# Shaping a helical minibinder against an HCP-like protein

A tryptophan sits in a loop of the target, an HCP-like protein from leotiomyceta, offering a broad aromatic ring to a binder. The neighbouring helices carry a patch of leucines, bordered by a histidine and several acidic residues.

Target sequence: MFAWLADPKGANNPLSQVLYGLALRHGWGCEPDVERGVTYLTAAASNAATVEQLALQAGLKKGGAYKGELVLAIFELGNSFRHGWGTAKDPVAAKQYYETAANLGDTDAMNEAAWCYVEGFGCKKDKAEMQSLVT

Starting minibinder, 71 residues: MERKRRRKEFFRILEKFADRIAESADESSIRVLEELAKENPALSDFFKEFIKLLKERMKEKKIKAKKIKKR

Computed backbone of the complex, before any changes:
Amino acid sequence: MFAWLADPKGANNPLSQVLYGLALRHGWGCEPDVERGVTYLTAAASNAATVEQLALQAGLKKGGAYKGELVLAIFELGNSFRHGWGTAKDPVAAKQYYETAANLGDTDAMNEAAWCYVEGFGCKKDKAEMQSLVT
Amino acid sequence: MERKRRRKEFFRILEKFADRIAESADESSIRVLEELAKENPALSDFFKEFIKLLKERMKEKKIKAKKIKKR
């Protein structure tokens, strides 16, 4: 049980949740379980977003301790919807997750969101919007 | 078999994860991961591989920071 919310050393830690979610999704050292995998990725994003929100409210300009985990969890949820891992395939949701990670400053997510616009994946093809995401 | 494909995706994902957190990670991050490896024997090899990658990325960022200071 995750008894220590916001405990960076506990099992409710966004770092451990992302790693466990990925391990479940891909069957790394465990039986594959894409549905539980997406659940852990979602929990990691939610927990990391809460810490990020609290850090911003406290005036921490670097962002919270788990911003990297937040961005990664959101990016990998985009991959889950793109490929149907633990969810139905949903190109619109995948594109929206990539854009969310891109808005948080992730350059890999910027590239994936741009790819969505070039290929018309989950959206209309839009080279102008692609250009605004590429750095 | 599909094992090679899964290994390629495994390393790609872990490298990106290590890169994203290496700037804020420190010895306490390593200790947390080592504790998790102990608590989760079925995933121990997975956590140990991630710890190895994270340590490599942390070392690379230290070397980069030294070069910037010299300039």

Each design was compared with its parent, the best design up to that point. All structures and outcomes here were predicted by computer, and none was measured.

## 1. I13A

I13A lowered predicted affinity and was dropped. In helix 1 of the binder, I13 had rested against target W28. The alanine design could not be placed reliably on the target, perhaps because a lone methyl group was too short to reach the ring.

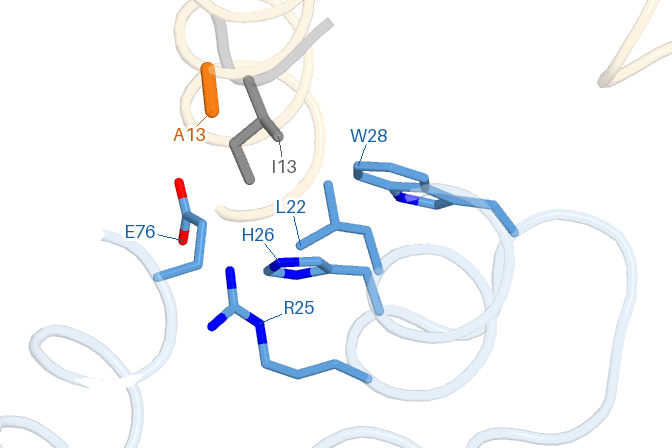
I13A laid onto the parent's pose, with the old side chain gray, the new one orange, and target residues including H26 and W28 blue. Dashes in these pictures mark polar contacts in a single prediction; a bond that most other predictions lack is treated as absent in the text.

## 2. I21N

I21N underperformed the parent in silico. The helix 1 isoleucine had lain against target G68 and E69, and no dependable pose emerged with asparagine. A polar amide is costly to bury and probably substituted poorly for the branched hydrocarbon, so I21 stayed.

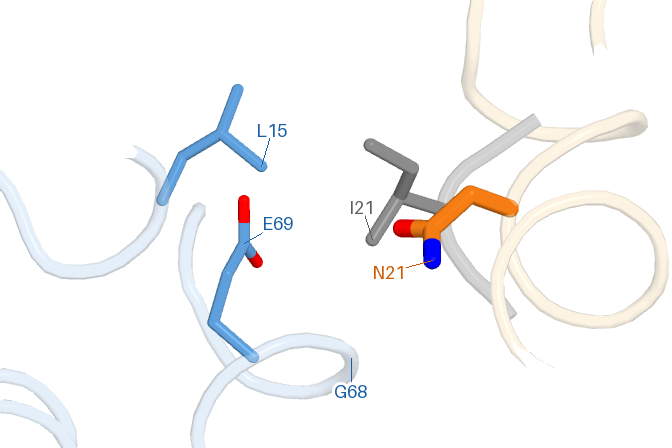
I21N beside target L15, G68 and E69.

## 3. I13Q+K16F

I13Q+K16F raised predicted affinity and became the parent. In helix 1, Q13 preserved the contact with target W28 and added a hydrogen bond to target H26. Binder K16 had only grazed target D108, whereas F16 lay against target L72, F75 and D108.

Nearby, binder F17 traded target V18 and L19 for W28, and binder I21 traded target G68 for L15 and L72. Both the hydrogen bond and the added nonpolar surface plausibly helped, but their shares could not be separated.

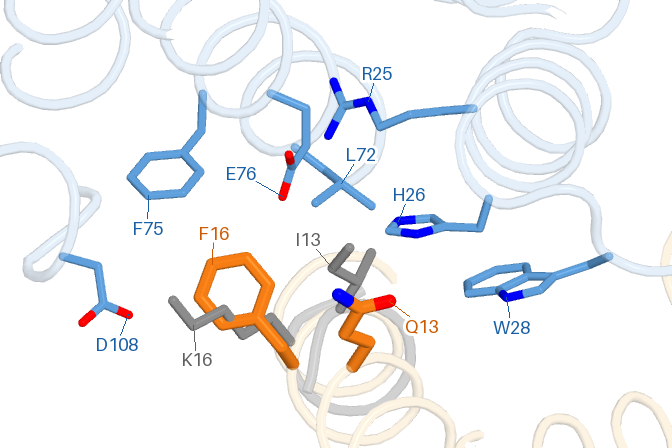
I13Q+K16F with target H26, W28, L72, F75 and D108.

## 4. S24K+L43W

By the model, S24K+L43W was far less likely to bind, and it was discarded. S24 in helix 1 had touched target Y66 and hydrogen-bonded to target E69 and the backbone of A65 and G68. L43 in helix 3 had met target G29. No reliable complex was found, and either larger side chain may have crowded a close approach to the target's backbone.

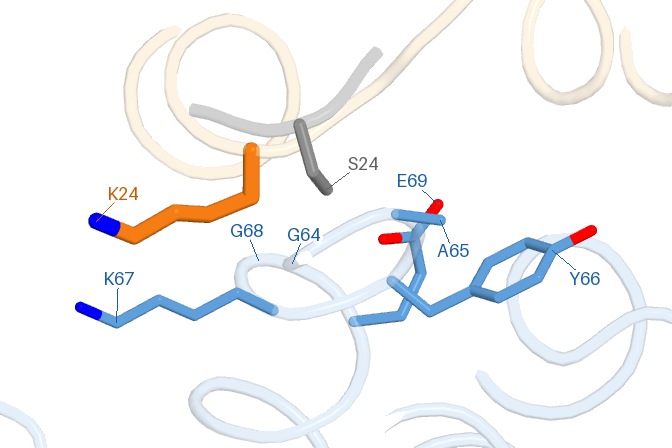
S24K laid onto the parent's pose, near target A65, Y66, G68 and E69.

## 5. N40E

N40E left predicted affinity about the same, and the parent was retained. This binder loop position exchanged target W4 for F2. Binder L36 and F47 also reached target F2, and F47 gained target L19, but the rearrangement brought no evident advantage.

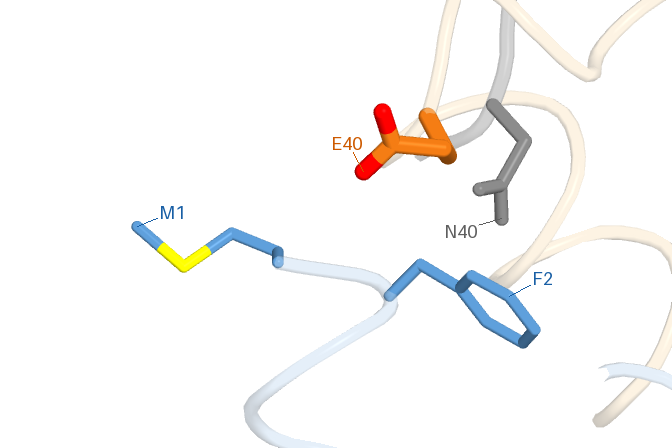
N40E near target M1 and F2, with the parent laid onto the new pose.

## 6. L33E+L36H

Predicted affinity fell sharply with L33E+L36H, so both leucines stayed. In helix 2, L33 had covered target L15, and L36 had touched target W4 and S16. The design had no trustworthy pose. Putting a charge beside a leucine was a likely cost, although the histidine could also have been responsible.

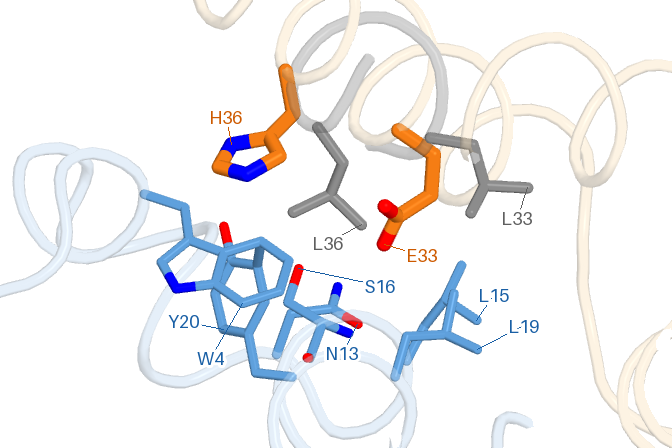
L33E+L36H laid onto the parent's pose, by target W4, L15, S16 and L19.

## 7. F10W

F10W greatly underperformed in silico and was set aside. F10 in helix 1 had leaned on target W28, and the model could not settle on a placement with tryptophan there. The larger double ring may not have fitted the space beside the target's own.

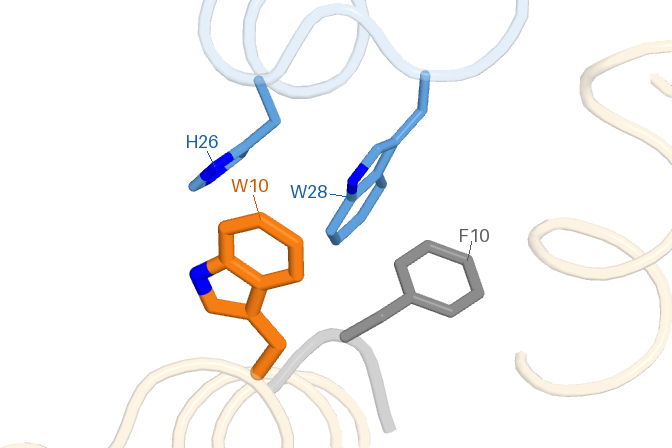
F10W next to target H26 and W28.

## 8. L43M

L43M was more likely to bind, by the model, and was carried forward. Leucine in helix 3 had touched only target G29, while methionine reached target W28 as well. Binder L36 lost target W4. A flexible, unbranched chain probably followed the contour of the target loop more closely.

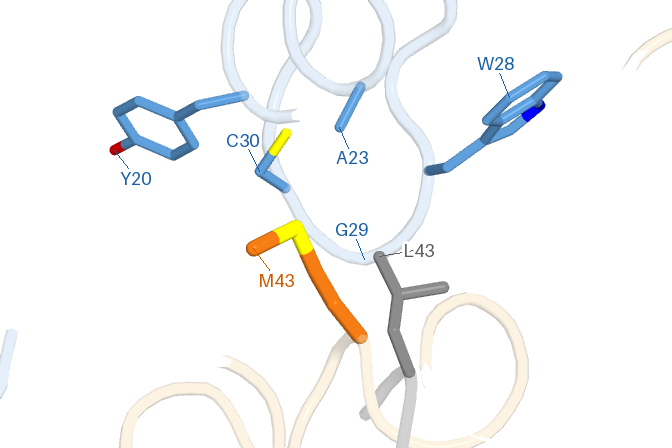
L43M among target Y20, A23, W28, G29 and C30.

## 9. F17Y+V32T

F17Y+V32T outperformed the parent in silico and replaced it. In helix 1, Y17 kept the ring's contacts with target L22, W28 and L72, added target E76, and hydrogen-bonded to target H26. In helix 2, V32 had rested on target L15, whereas T32 only brushed target N13 and S16. The tyrosine hydroxyl seemed suited to the polar edge of the patch, but neither mutation was tested alone.

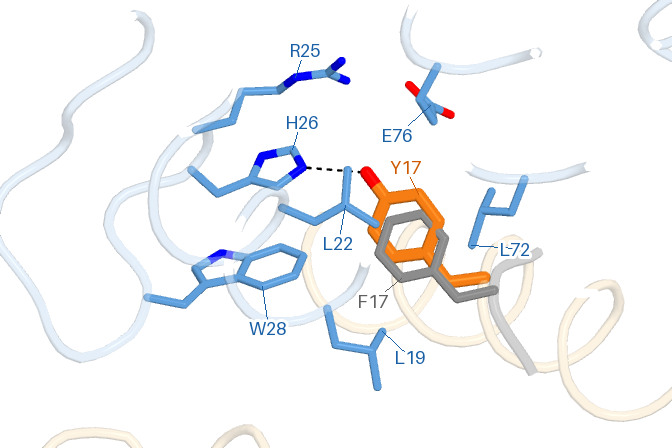
F17Y with target L22, H26, W28, L72 and E76.

## 10. F46A+F50Y

F46A+F50Y gave much lower predicted affinity and was not kept. In helix 3, F46 had covered target A23 and W28, and F50 had covered target L19. No convincing pose remained. Removing one ring, bringing a hydroxyl up to a leucine, or both could have spoiled this nonpolar contact.

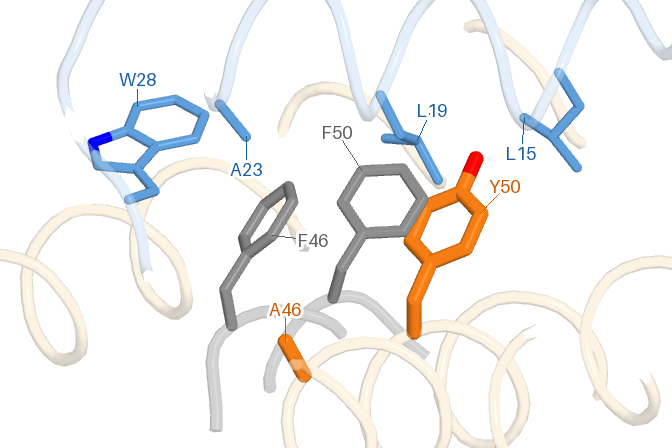
F46A+F50Y facing target L15, L19, A23 and W28.

## 11. S29V

S29V made binding far less likely, by the model, and was rejected. Serine in helix 2 had skimmed target L15, and valine only skimmed target L15 and E69. Binder M43 gained target F2, but binder F16 lost target F75 and D108, and binder I21 lost target L15. Extra bulk here may have changed how the helices sat on the target.

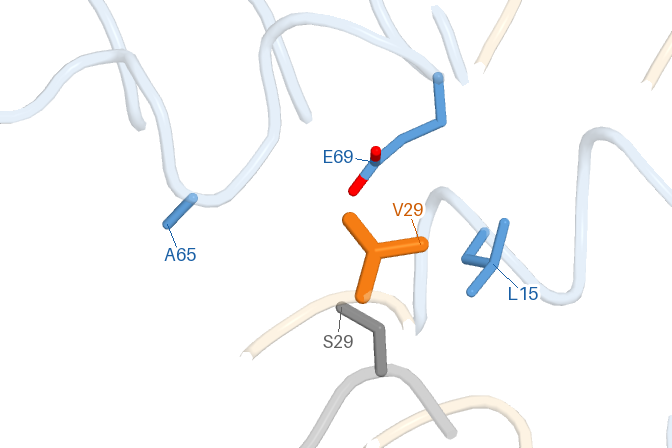
S29V near target L15, A65 and E69.

## 12. S29M

With S29M, predicted affinity was lower, and serine remained. Methionine made fuller contact with target L15. Binder A42 gained target G29 and binder M43 gained target F2, while binder L36 lost target S16. As with valine, a larger nonpolar residue seemed to disturb the fit elsewhere.

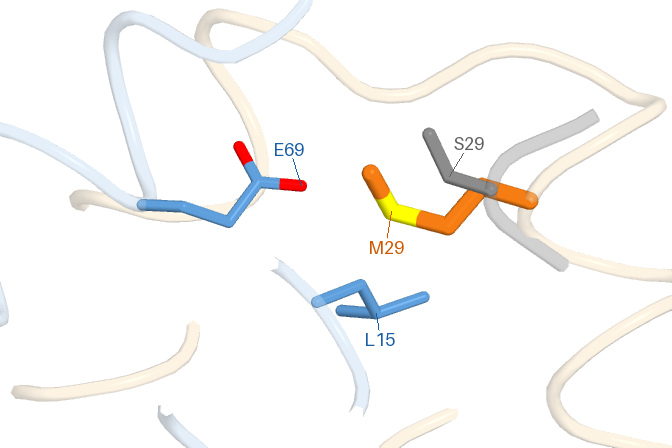
S29M beside target L15 and E69.

## 13. I21L+F46H

I21L+F46H underperformed by a wide margin in silico and was dropped. In helix 1, L21 kept target L15, E69 and L72 and added L19. In helix 3, H46 still met target W28 but lost A23. The smaller, more polar ring may have covered that surface poorly, though this design alone could not assign the loss.

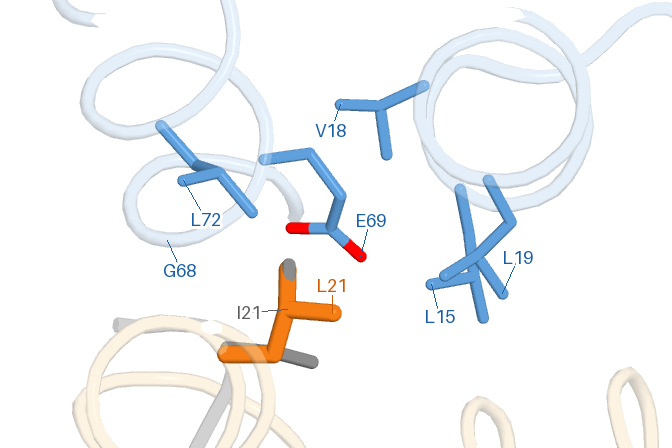
I21L from the paired mutation, with target L15, L19, E69 and L72.

## 14. I21L

On its own, I21L lowered predicted affinity, leaving the parent unchanged. Both isomers touched target L15, E69 and L72, so the contacts did not explain the drop. The loss was smaller than in the preceding design, suggesting that F46H had carried a cost of its own.

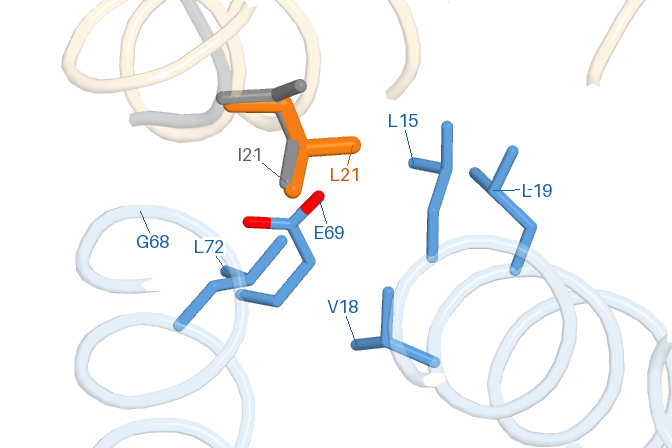
I21L alone, with target L15, L19, E69 and L72.

## 15. R20K

Predicted affinity was higher with R20K, which became the parent. Like arginine, this helix 1 lysine lay on target L72 and formed salt bridges with target D106 and D108. It also packed against both aspartates, so the gain may have come from a closer fit, the charge being unchanged.

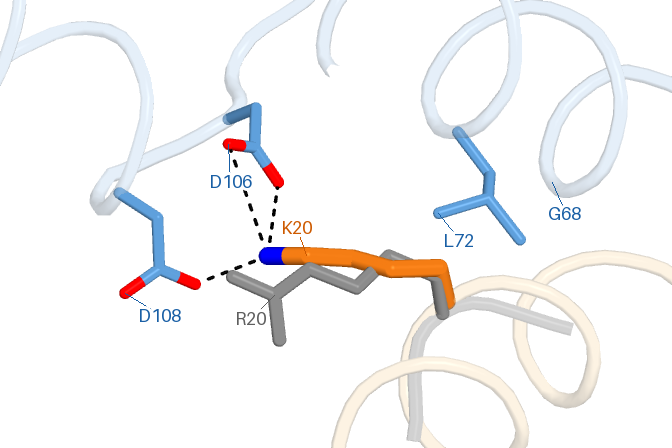
R20K with target L72, D106 and D108.

## 16. F47W

F47W was less likely to bind, by the model, and was discarded. In the parent, F47 of helix 3 had touched target Y20, whereas tryptophan touched target L19 instead. The bulkier ring perhaps had to adopt a less favorable position.

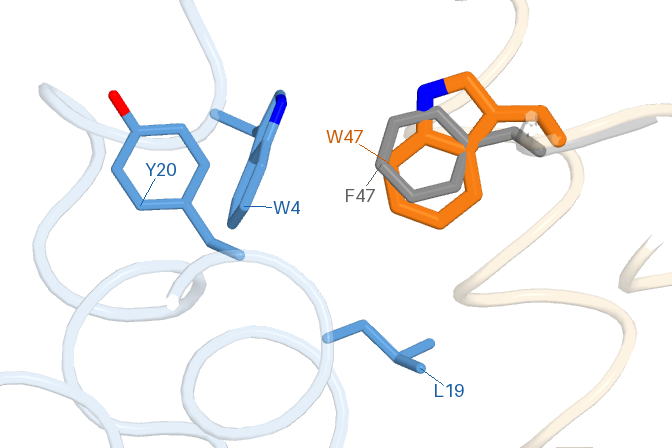
F47W near target W4, L19 and Y20.

## 17. K20Y

K20Y performed about as well as the parent in silico, and lysine was kept. Tyrosine replaced the salt bridges to target D106 and D108 with hydrogen bonds and rested against target V71, L72 and D106. Binder N40 gained a hydrogen bond to the backbone of target A3, while binder Q13 lost its bond to target H26 and binder F46 lost target A23. Gains and losses apparently balanced, even without the positive charge.

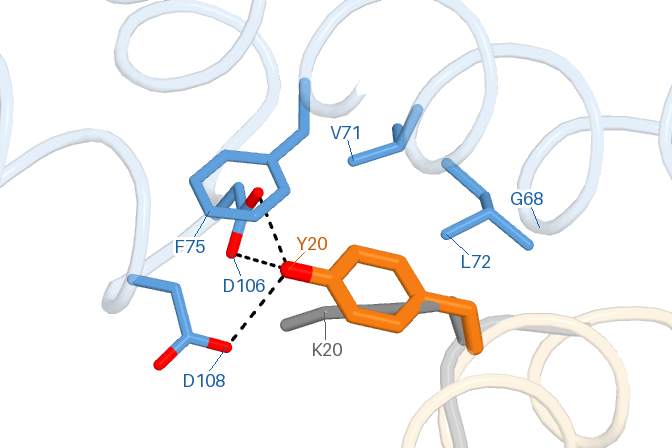
K20Y with target V71, L72, D106 and D108.

## 18. L33V

L33V outperformed the parent in silico and was adopted. Leucine in helix 2 had touched target L15, while valine touched both target L15 and L19. The shorter side chain may have let the helix settle more snugly onto these leucines.

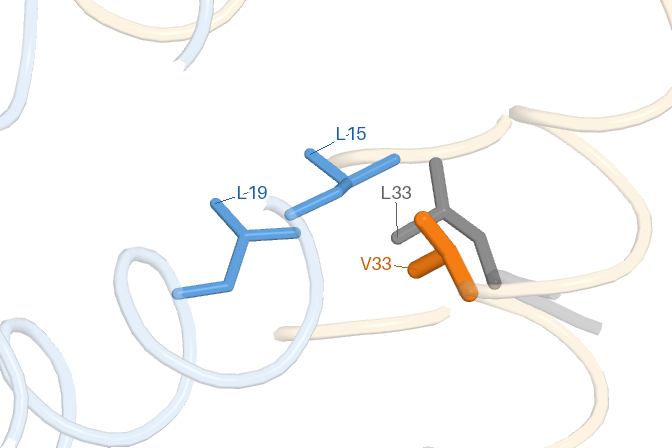
L33V against target L15 and L19.

## What this target wants from a binder

Design 18 was the best overall, with far higher predicted affinity than the start. It carried I13Q+K16F+F17Y+R20K+V32T+L33V+L43M.

Final sequence: MERKRRRKEFFRQLEFYADKIAESADESSIRTVEELAKENPAMSDFFKEFIKLLKERMKEKKIKAKKIKKR

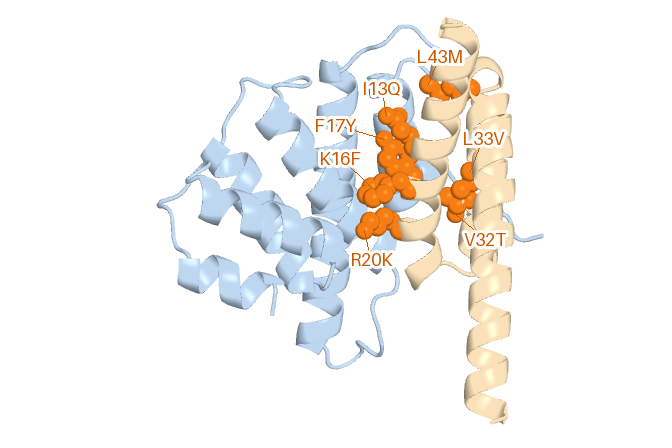
The whole final complex, with the target pale blue, the binder pale orange, and side chains that differ from the start as orange spheres.

The predictions favored surrounding target W28, which the final binder did with F10, Q13, L14, Y17 and F46. Of these, Q13 and Y17 also offered polar tips to target H26. A flexible methionine suited binder position 43, finishing against target Y20, A23, G29 and C30.

Over the target's leucines, the model preferred nonpolar side chains of particular shapes. These were isoleucine at binder position 21 against target L15 and L72, valine at 33 against target L15 and L19, and phenylalanines at 46, 47 and 50 around target L19. Binder F16 extended this cover to target L72 and F75.

At the acidic edge, the favored designs kept a small hydrogen-bonding serine at binder position 24, beside target G68 and E69. Position 20 engaged target D106 and D108, with lysine and tyrosine serving about equally well.

The predictions argued against tryptophan at binder positions 10 and 47, alanine at 13, asparagine or leucine at 21, and larger nonpolar residues at 29. With less certainty, because the mutations came in pairs, they also disfavored bulky replacements at 24 and 43, polar ones at 33 and 36, and giving up the phenylalanines at 46 and 50.